# Tuning a minibinder against oxidation resistance protein 1

The target is oxidation resistance protein 1 from red algae of the group Rhodymeniophycidae. The sequence used here may cover just one domain.

Target sequence: MFQLRLNRIRRRWSISPEMNTATVMPTSTSPLNSTPLHRSISSPTTSAPPSRRLRRRRTHTSYIPRISSSSAIVPSPQFVSPLHAHFPVRYSSCDWQAVYSTMRDGVSLQTFFAKCAGPDPIVLLVRDSRKAVFGCYTTTPWKSSKQYYGNGEGFVFTLSPSVKVHKWSRANSFFQLSSSKSLAIGGGGKFALFLDSMFERGSSGPCATFKSPCLASADEFDIVVVEAYKLVPPFRFSQGKHH

The binder is a helical miniprotein of 71 residues.

Starting sequence: MSKEGFNKAKDLDIALDLLEEAMPYLTDEQFMHYDAVFEQVINEPEPSDSLIDDFENAVKELRAIIKAGKQ

Folding the sequences together gives this model.
Amino acid sequence: MFQLRLNRIRRRWSISPEMNTATVMPTSTSPLNSTPLHRSISSPTTSAPPSRRLRRRRTHTSYIPRISSSSAIVPSPQFVSPLHAHFPVRYSSCDWQAVYSTMRDGVSLQTFFAKCAGPDPIVLLVRDSRKAVFGCYTTTPWKSSKQYYGNGEGFVFTLSPSVKVHKWSRANSFFQLSSSKSLAIGGGGKFALFLDSMFERGSSGPCATFKSPCLASADEFDIVVVEAYKLVPPFRFSQGKHH
Amino acid sequence: MSKEGFNKAKDLDIALDLLEEAMPYLTDEQFMHYDAVFEQVINEPEPSDSLIDDFENAVKELRAIIKAGKQ
Repeated sequence: MFQLRLNRIRRRWSISPEMNTATVMPTSTSPLNSTPLHRSISSPTTSAPPSRRLRRRRTHTSYIPRISSSSAIVPSPQFVSPLHAHFPVRYSSCDWQAVYSTMRDGVSLQTFFAKCAGPDPIVLLVRDSRKAVFGCYTTTPWKSSKQYYGNGEGFVFTLSPSVKVHKWSRANSFFQLSSSKSLAIGGGGKFALFLDSMFERGSSGPCATFKSPCLASADEFDIVVVEAYKLVPPFRFSQGKHH
Repeated sequence: MSKEGFNKAKDLDIALDLLEEAMPYLTDEQFMHYDAVFEQVINEPEPSDSLIDDFENAVKELRAIIKAGKQ
């Protein structure tokens, strides 16, 4: 009964172009609003070089991970080592196995779900057109769902221009929410992070789940690169190297 | 139920009315959020106290959005 009523509300939403709706269906945005309006993906993504991150992050408890492939977001392992202080102990010395990149695998949320399948924790990284770097850590596999899922072990973060980690505030249980049309984390007010299905645009704002501010350079942003990594046991290539 | 005053059928009826009334004032991201919260409550025969709290907060947010949107 209530599900049928909610389905009717969803249908009305999908045909209401003034409401800035992301339709339940990816293409149910009214065609009449599809003016190929300039989406000024500011091609001048000011790529601030993430210089001087080499050894600065080694001070407290930060493991410096090996990363399985070159990254369009991560200039050196030191850049991400601050996150290791916030992983659960069982993952705090894990290395990073690349499993998805928009530069390598195409701009497709469906491909993202396929590549990120499995039980390992995922680190999702985003760089926007103004060179902010931010993302999330999750332990529940990303999947298509009409409901929030996941758990409070995840967190959201920024890495550039500054490093901040925002863990579960316990204000609500709105962790992961994703479908064929979008990927999001956090809720209550705004999503902490929202990405569209083509990884072209996203949004971020004040989020009750993590007590996080906007993570990106602006509340709405153009996506330049999305990458995902599994946390895996340390690579043991040089056990003979260890004395 | 562990929350006093929570009546799933009655409270969902109110919540869905509010969602429909709020539609002119919601962004796409807000609609996605409230849609997901209410579907979660619909699918739980016995919502947990945490889910009931989340639901009540969503209803309060919708009331505030409607109030702000009308004036």

The target's site has two parts. One is a helix near the N-terminus, where hydrophobic Phe2, Leu6, Ile9 and Trp13 lie among positively charged Arg5, Arg10 and Arg12. The other is a surface of loops and strands carrying Tyr148, Phe174, Phe191 and Phe194. The binder's first helix lies against the target helix, its second reaches both parts, and its third touches the loops.

All structures and outcomes here are computed: each verdict reflects how a modelled interface is rated, with no laboratory measurement behind it. Each variant is compared with the parent sequence, meaning the best design so far, and mutations are always in the binder.

## 1. Glu20Gln

Glu20Gln, in the first helix, comes out behind in the prediction. The original glutamate lies against target Ile9 and forms a salt bridge with target Arg12. Glutamine is similar in size but neutral. The variant cannot be placed reliably on the target, so there are no new contacts to explain the setback. Glu20 stays.

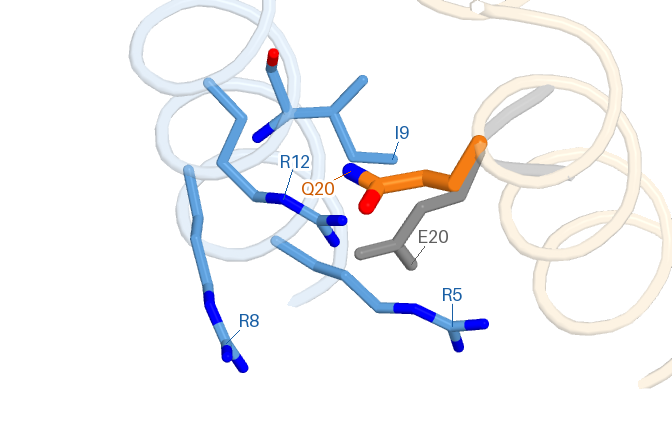
Glu20Gln overlaid on the parent's pose, with the old side chain in gray, the new one in orange, and target Arg5, Arg8, Ile9 and Arg12 in blue. Only one of the repeated predictions is pictured each time, with dashes for its possible hydrogen bonds; the discussion ignores those that don't recur across predictions.

## 2. Gln40Tyr

With Gln40Tyr in the second helix, the prediction is about level. Glutamine rests on target Gln147, whereas tyrosine meets target Phe174, as binder Leu51 now does too. Pairing aromatic rings is reasonable chemistry, but here it seems only to trade one contact for another. The mutation is not kept.

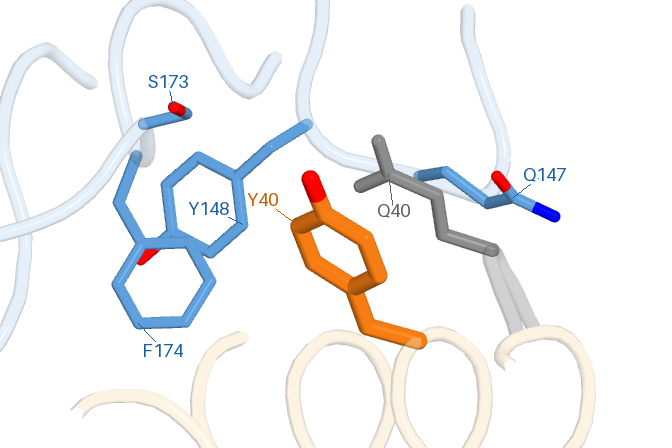
Gln40Tyr beside target Gln147, Tyr148, Ser173 and Phe174.

## 3. Phe31Leu

Phe31Leu falls behind the parent sequence. From the second helix, the phenylalanine ring touches target Ile9, Arg10 and Trp13, and with leucine the model finds no dependable binding arrangement. Leucine is also hydrophobic, so the ring's breadth and flat shape may be what this spot needs. Phe31 is retained.

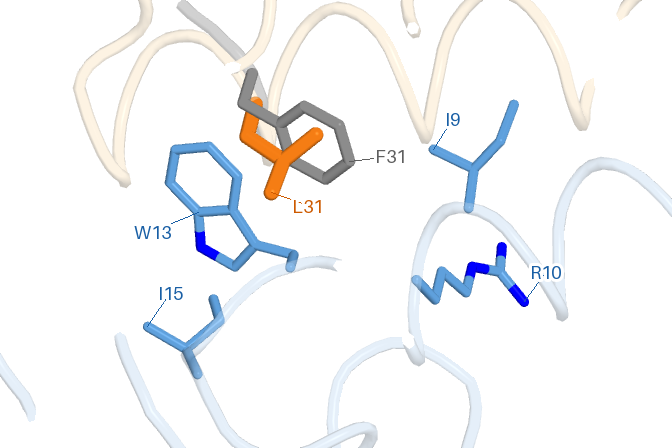
Phe31Leu among target Ile9, Arg10, Trp13 and Ile15.

## 4. Leu16Ile

The first-helix mutation Leu16Ile makes little difference to the prediction. Leucine sits against target Phe2, Arg5 and Ile9, while isoleucine, which branches closer to the backbone, keeps Phe2 and Arg5 but misses Ile9. The position appears to tolerate a change of hydrophobic shape. The parent sequence stands.

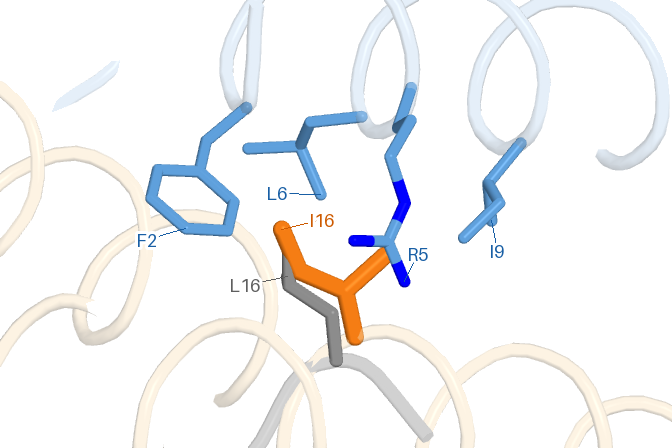
Leu16Ile with target Phe2, Arg5, Leu6 and Ile9.

## 5. Leu12Tyr

Leu12Tyr, a turn earlier on that helix, finishes roughly even. Both side chains lean on target Phe2. Elsewhere, binder Glu20 gains a salt bridge to target Arg5 and binder Asn43 a hydrogen bond to target Gln3, without a clear predicted benefit. Leu12 remains.

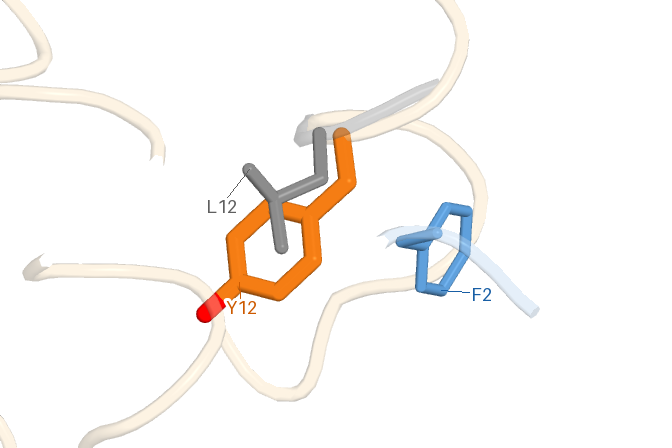
Leu12Tyr next to target Phe2, with the parent overlaid on the new pose.

## 6. Glu29Asp

Glu29Asp, early in the second helix, comes out ahead in the prediction. Glutamate lies against target Phe191 and Phe194 and hydrogen-bonds to Ser203. The shorter aspartate keeps Phe194 and bonds to target Ser182 instead.

The binder also shifts, giving its Glu20 a salt bridge to target Arg8 while its Met32 and His33 lose some packing. The gain could come from the new hydrogen bond or from the wider rearrangement. Asp29 joins the parent sequence.

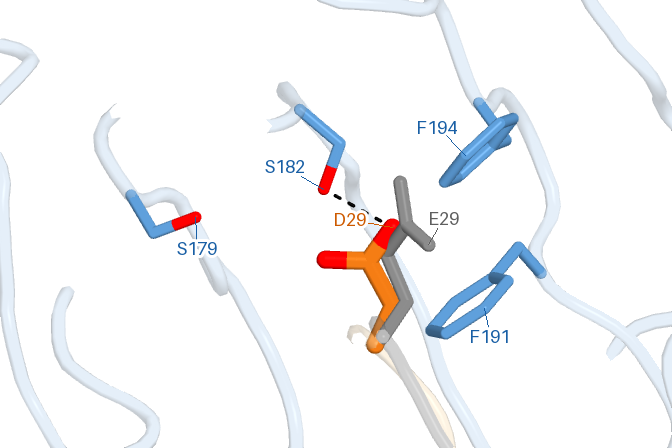
Glu29Asp with target Ser179, Ser182, Phe191 and Phe194, the parent overlaid on the new pose.

## 7. Asp13Tyr

The prediction rates Asp13Tyr about the same as its parent. This first-helix aspartate makes a salt bridge and a backbone hydrogen bond with target Arg5, whereas tyrosine settles against target Phe2. The binder moves, and its Glu20 switches from target Arg8 to Arg5, which may offset the lost charge pair. Asp13 is left in place.

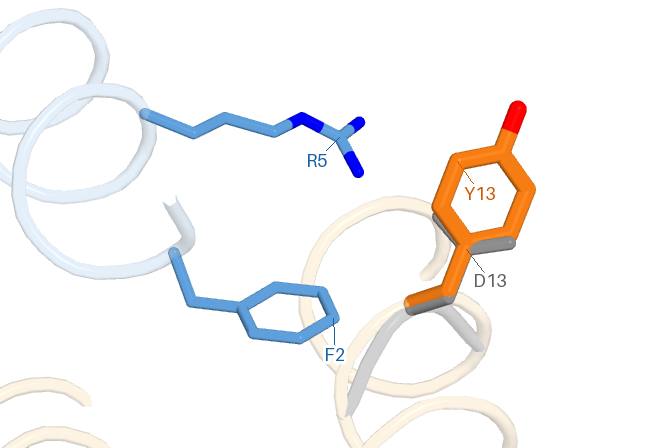
Asp13Tyr near target Phe2 and Arg5, with the parent overlaid on the new pose.

## 8. Glu20Gln

Made in the parent sequence that carries Asp29, Glu20Gln lands far behind. Here the glutamate pairs with target Arg8 and Arg12 and touches Ile9. Glutamine again leaves the model without a trustworthy pose. One reading is that a neutral, polar amide gives up the charge attraction and offers little hydrophobic contact in return. The mutation is dropped.

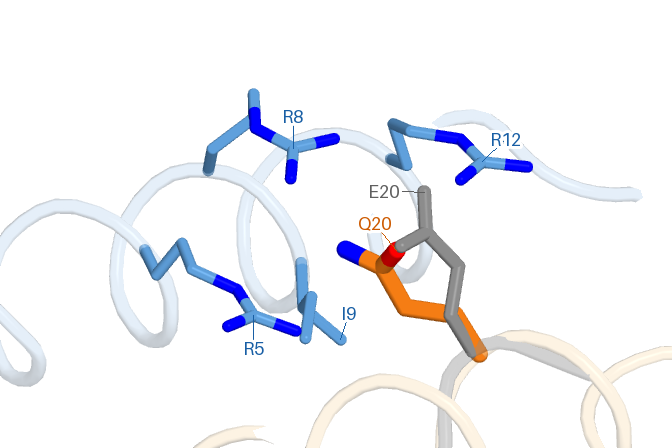
Glu20Gln overlaid on the parent's pose, with target Arg5, Arg8, Ile9 and Arg12.

## 9. Asp35Ser

Asp35Ser, midway along the second helix, moves ahead in the prediction. Aspartate touches target Leu6 and forms a salt bridge with Arg10, while serine makes a backbone hydrogen bond with that arginine.

As the pose adjusts, binder Leu16, Ala36 and Glu39 reach target Leu6, Leu177 and Lys146, respectively, and binder Glu20 lets go of target Arg8. A smaller side chain plausibly lets the surfaces fit more closely, outweighing the lost salt bridges. Ser35 is carried forward with Asp29.

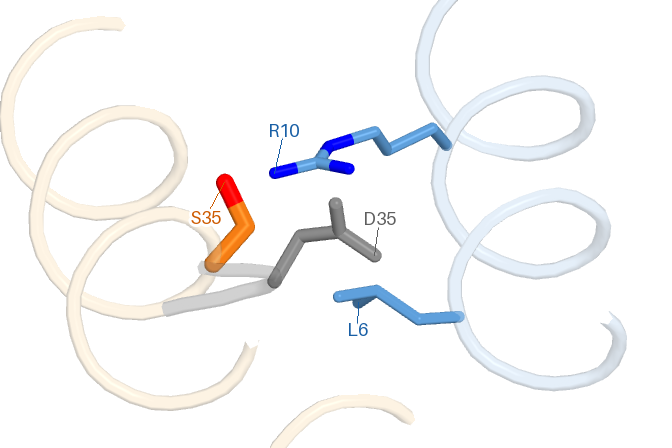
Asp35Ser beside target Leu6 and Arg10.

## 10. Asp29Phe

Asp29Phe puts the design far ahead of the parent sequence. In the current pose, aspartate touches only target Phe191. Phenylalanine spreads across target Phe191, Phe194 and Ser203. Binder Met32 also gains contact with target Phe194, binder Val37 with target Tyr148, and binder Glu20 pairs with target Arg5.

This aromatic patch probably suits a large nonpolar group better than a carboxylate, which is costly to pull out of water. The parent sequence now carries Phe29 and Ser35.

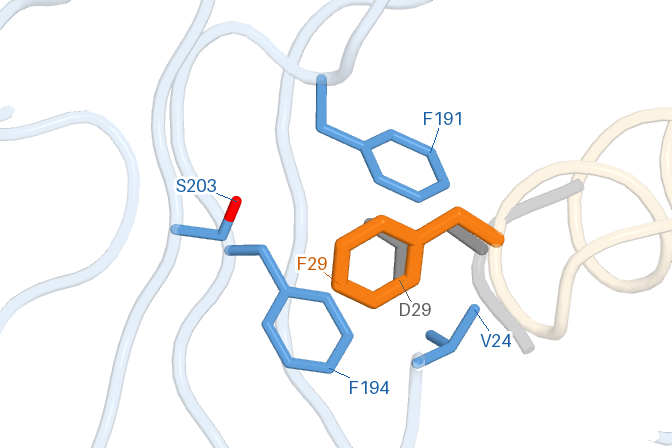
Asp29Phe among target Val24, Phe191, Phe194 and Ser203.

## 11. Glu20Leu

Glu20Leu comes out about level in the prediction. The salt bridges to target Arg5 and Arg12 disappear, but leucine nestles against Ile9 and Arg12, and binder Asp13 gains a backbone hydrogen bond to target Arg5.

Charge is therefore dispensable here, at least in this background. Arginine has a nonpolar stem, so leucine may compensate through packing in a way glutamine could not, though glutamine was tried in earlier parents. Glu20 stays.

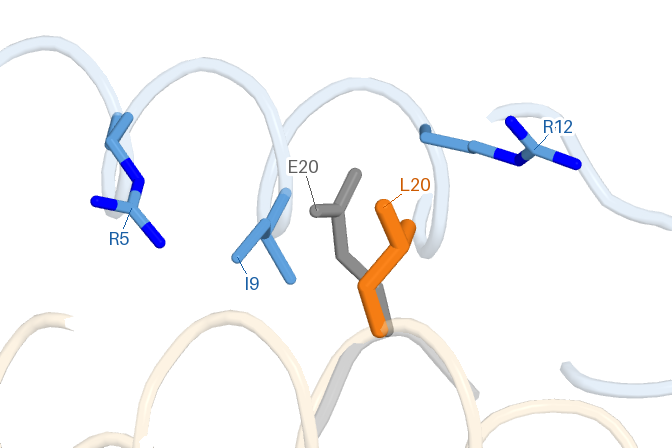
Glu20Leu with target Arg5, Ile9 and Arg12.

## 12. Phe29Met

Phe29Met roughly ties with the parent sequence. Methionine covers the same target residues, Phe191, Phe194 and Ser203, although binder Met32 loses target Phe194 and binder Asp54 loses target Asn172 and Ser173. This suggests that hydrophobic bulk matters more at position 29 than aromaticity does. Phe29 is kept.

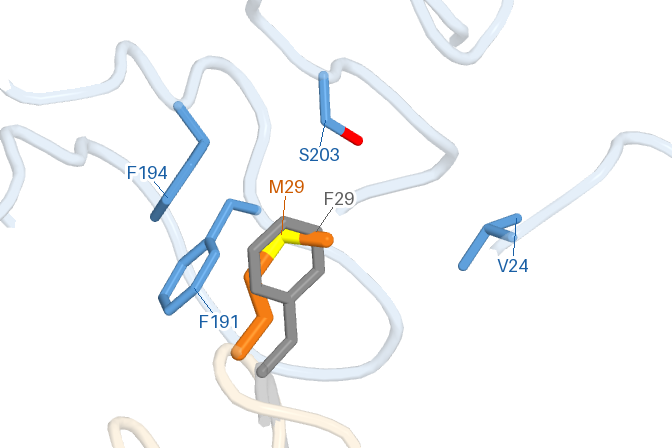
Phe29Met among target Val24, Phe191, Phe194 and Ser203.

## 13. Ser35Leu

With Ser35Leu, the design drops far behind in the prediction. Leucine presses on target Leu6 and Arg10 in place of serine's backbone hydrogen bond. Meanwhile, binder Leu16 loses target Leu6 and binder Ala36 loses target Gln147. Serine has now outperformed both a charged and a nonpolar larger residue, which points to limited room. Ser35 remains.

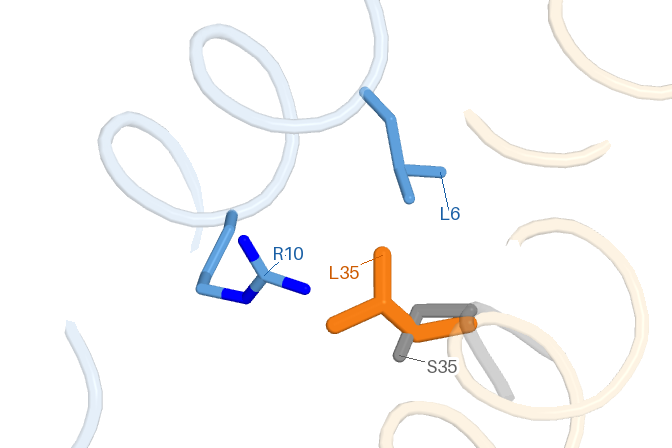
Ser35Leu beside target Leu6 and Arg10.

## 14. Asp17Tyr

Asp17Tyr, in the first helix, leaves the prediction essentially unchanged. Aspartate forms a salt bridge with target Arg5, which tyrosine only grazes, and binder Glu20 loses its bridge to that arginine too. New contacts from binder Asp13 to target Arg5 and from binder Asp28 to target Asn20 may compensate. The mutation is not adopted.

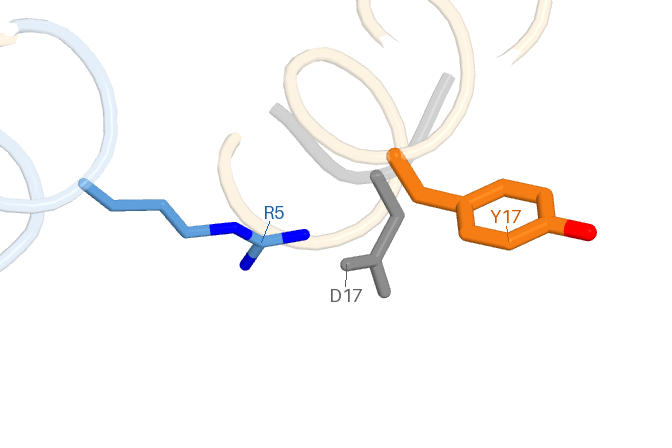
Asp17Tyr next to target Arg5.

## 15. Leu16Lys

Leu16Lys ends up behind the parent sequence. Leucine sits among target Phe2, Arg5, Leu6 and Ile9, but lysine lies against target Trp13 in a shifted pose. Binder Ala9 and Leu12 lose target Phe2, and binder Asp13 loses its salt bridge to target Arg5. A positive charge is likely unwelcome on a hydrophobic patch edged with arginines. Leu16 stays.

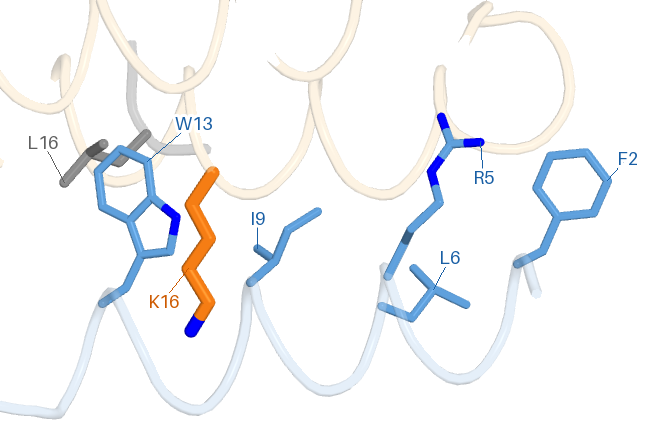
Leu16Lys with target Phe2, Arg5, Leu6, Ile9 and Trp13.

## The final design

The best design carries Glu29Phe and Asp35Ser relative to the start. It comes out far ahead of the starting sequence in the prediction, and its interface is modelled with confidence.

Final sequence: MSKEGFNKAKDLDIALDLLEEAMPYLTDFQFMHYSAVFEQVINEPEPSDSLIDDFENAVKELRAIIKAGKQ

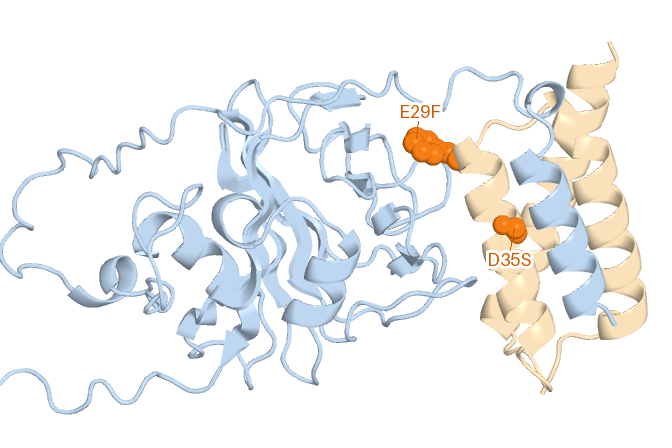
The final complex, with the target in pale blue, the binder in pale orange, and the changed side chains, Phe29 and Ser35, as orange spheres.

## What this target wants

The predictions favor hydrophobic contact with both parts of the site. Binder position 29 does best with a large nonpolar side chain, phenylalanine or methionine, against target Phe191 and Phe194. Facing the target helix, binder position 31 prefers phenylalanine to leucine, position 16 accepts leucine or isoleucine, and position 35 favors small serine.

Individual salt bridges to the target's arginines look more negotiable. Binder positions 13 and 17 each tolerate tyrosine, and position 20 accepts glutamate or leucine. Tyrosine at binder position 12 or 40 brings no clear gain.

The choices the predictions disfavor in the binder are lysine at 16, glutamine at 20, an acid at 29, leucine in place of the ring at 31, and bulk at 35.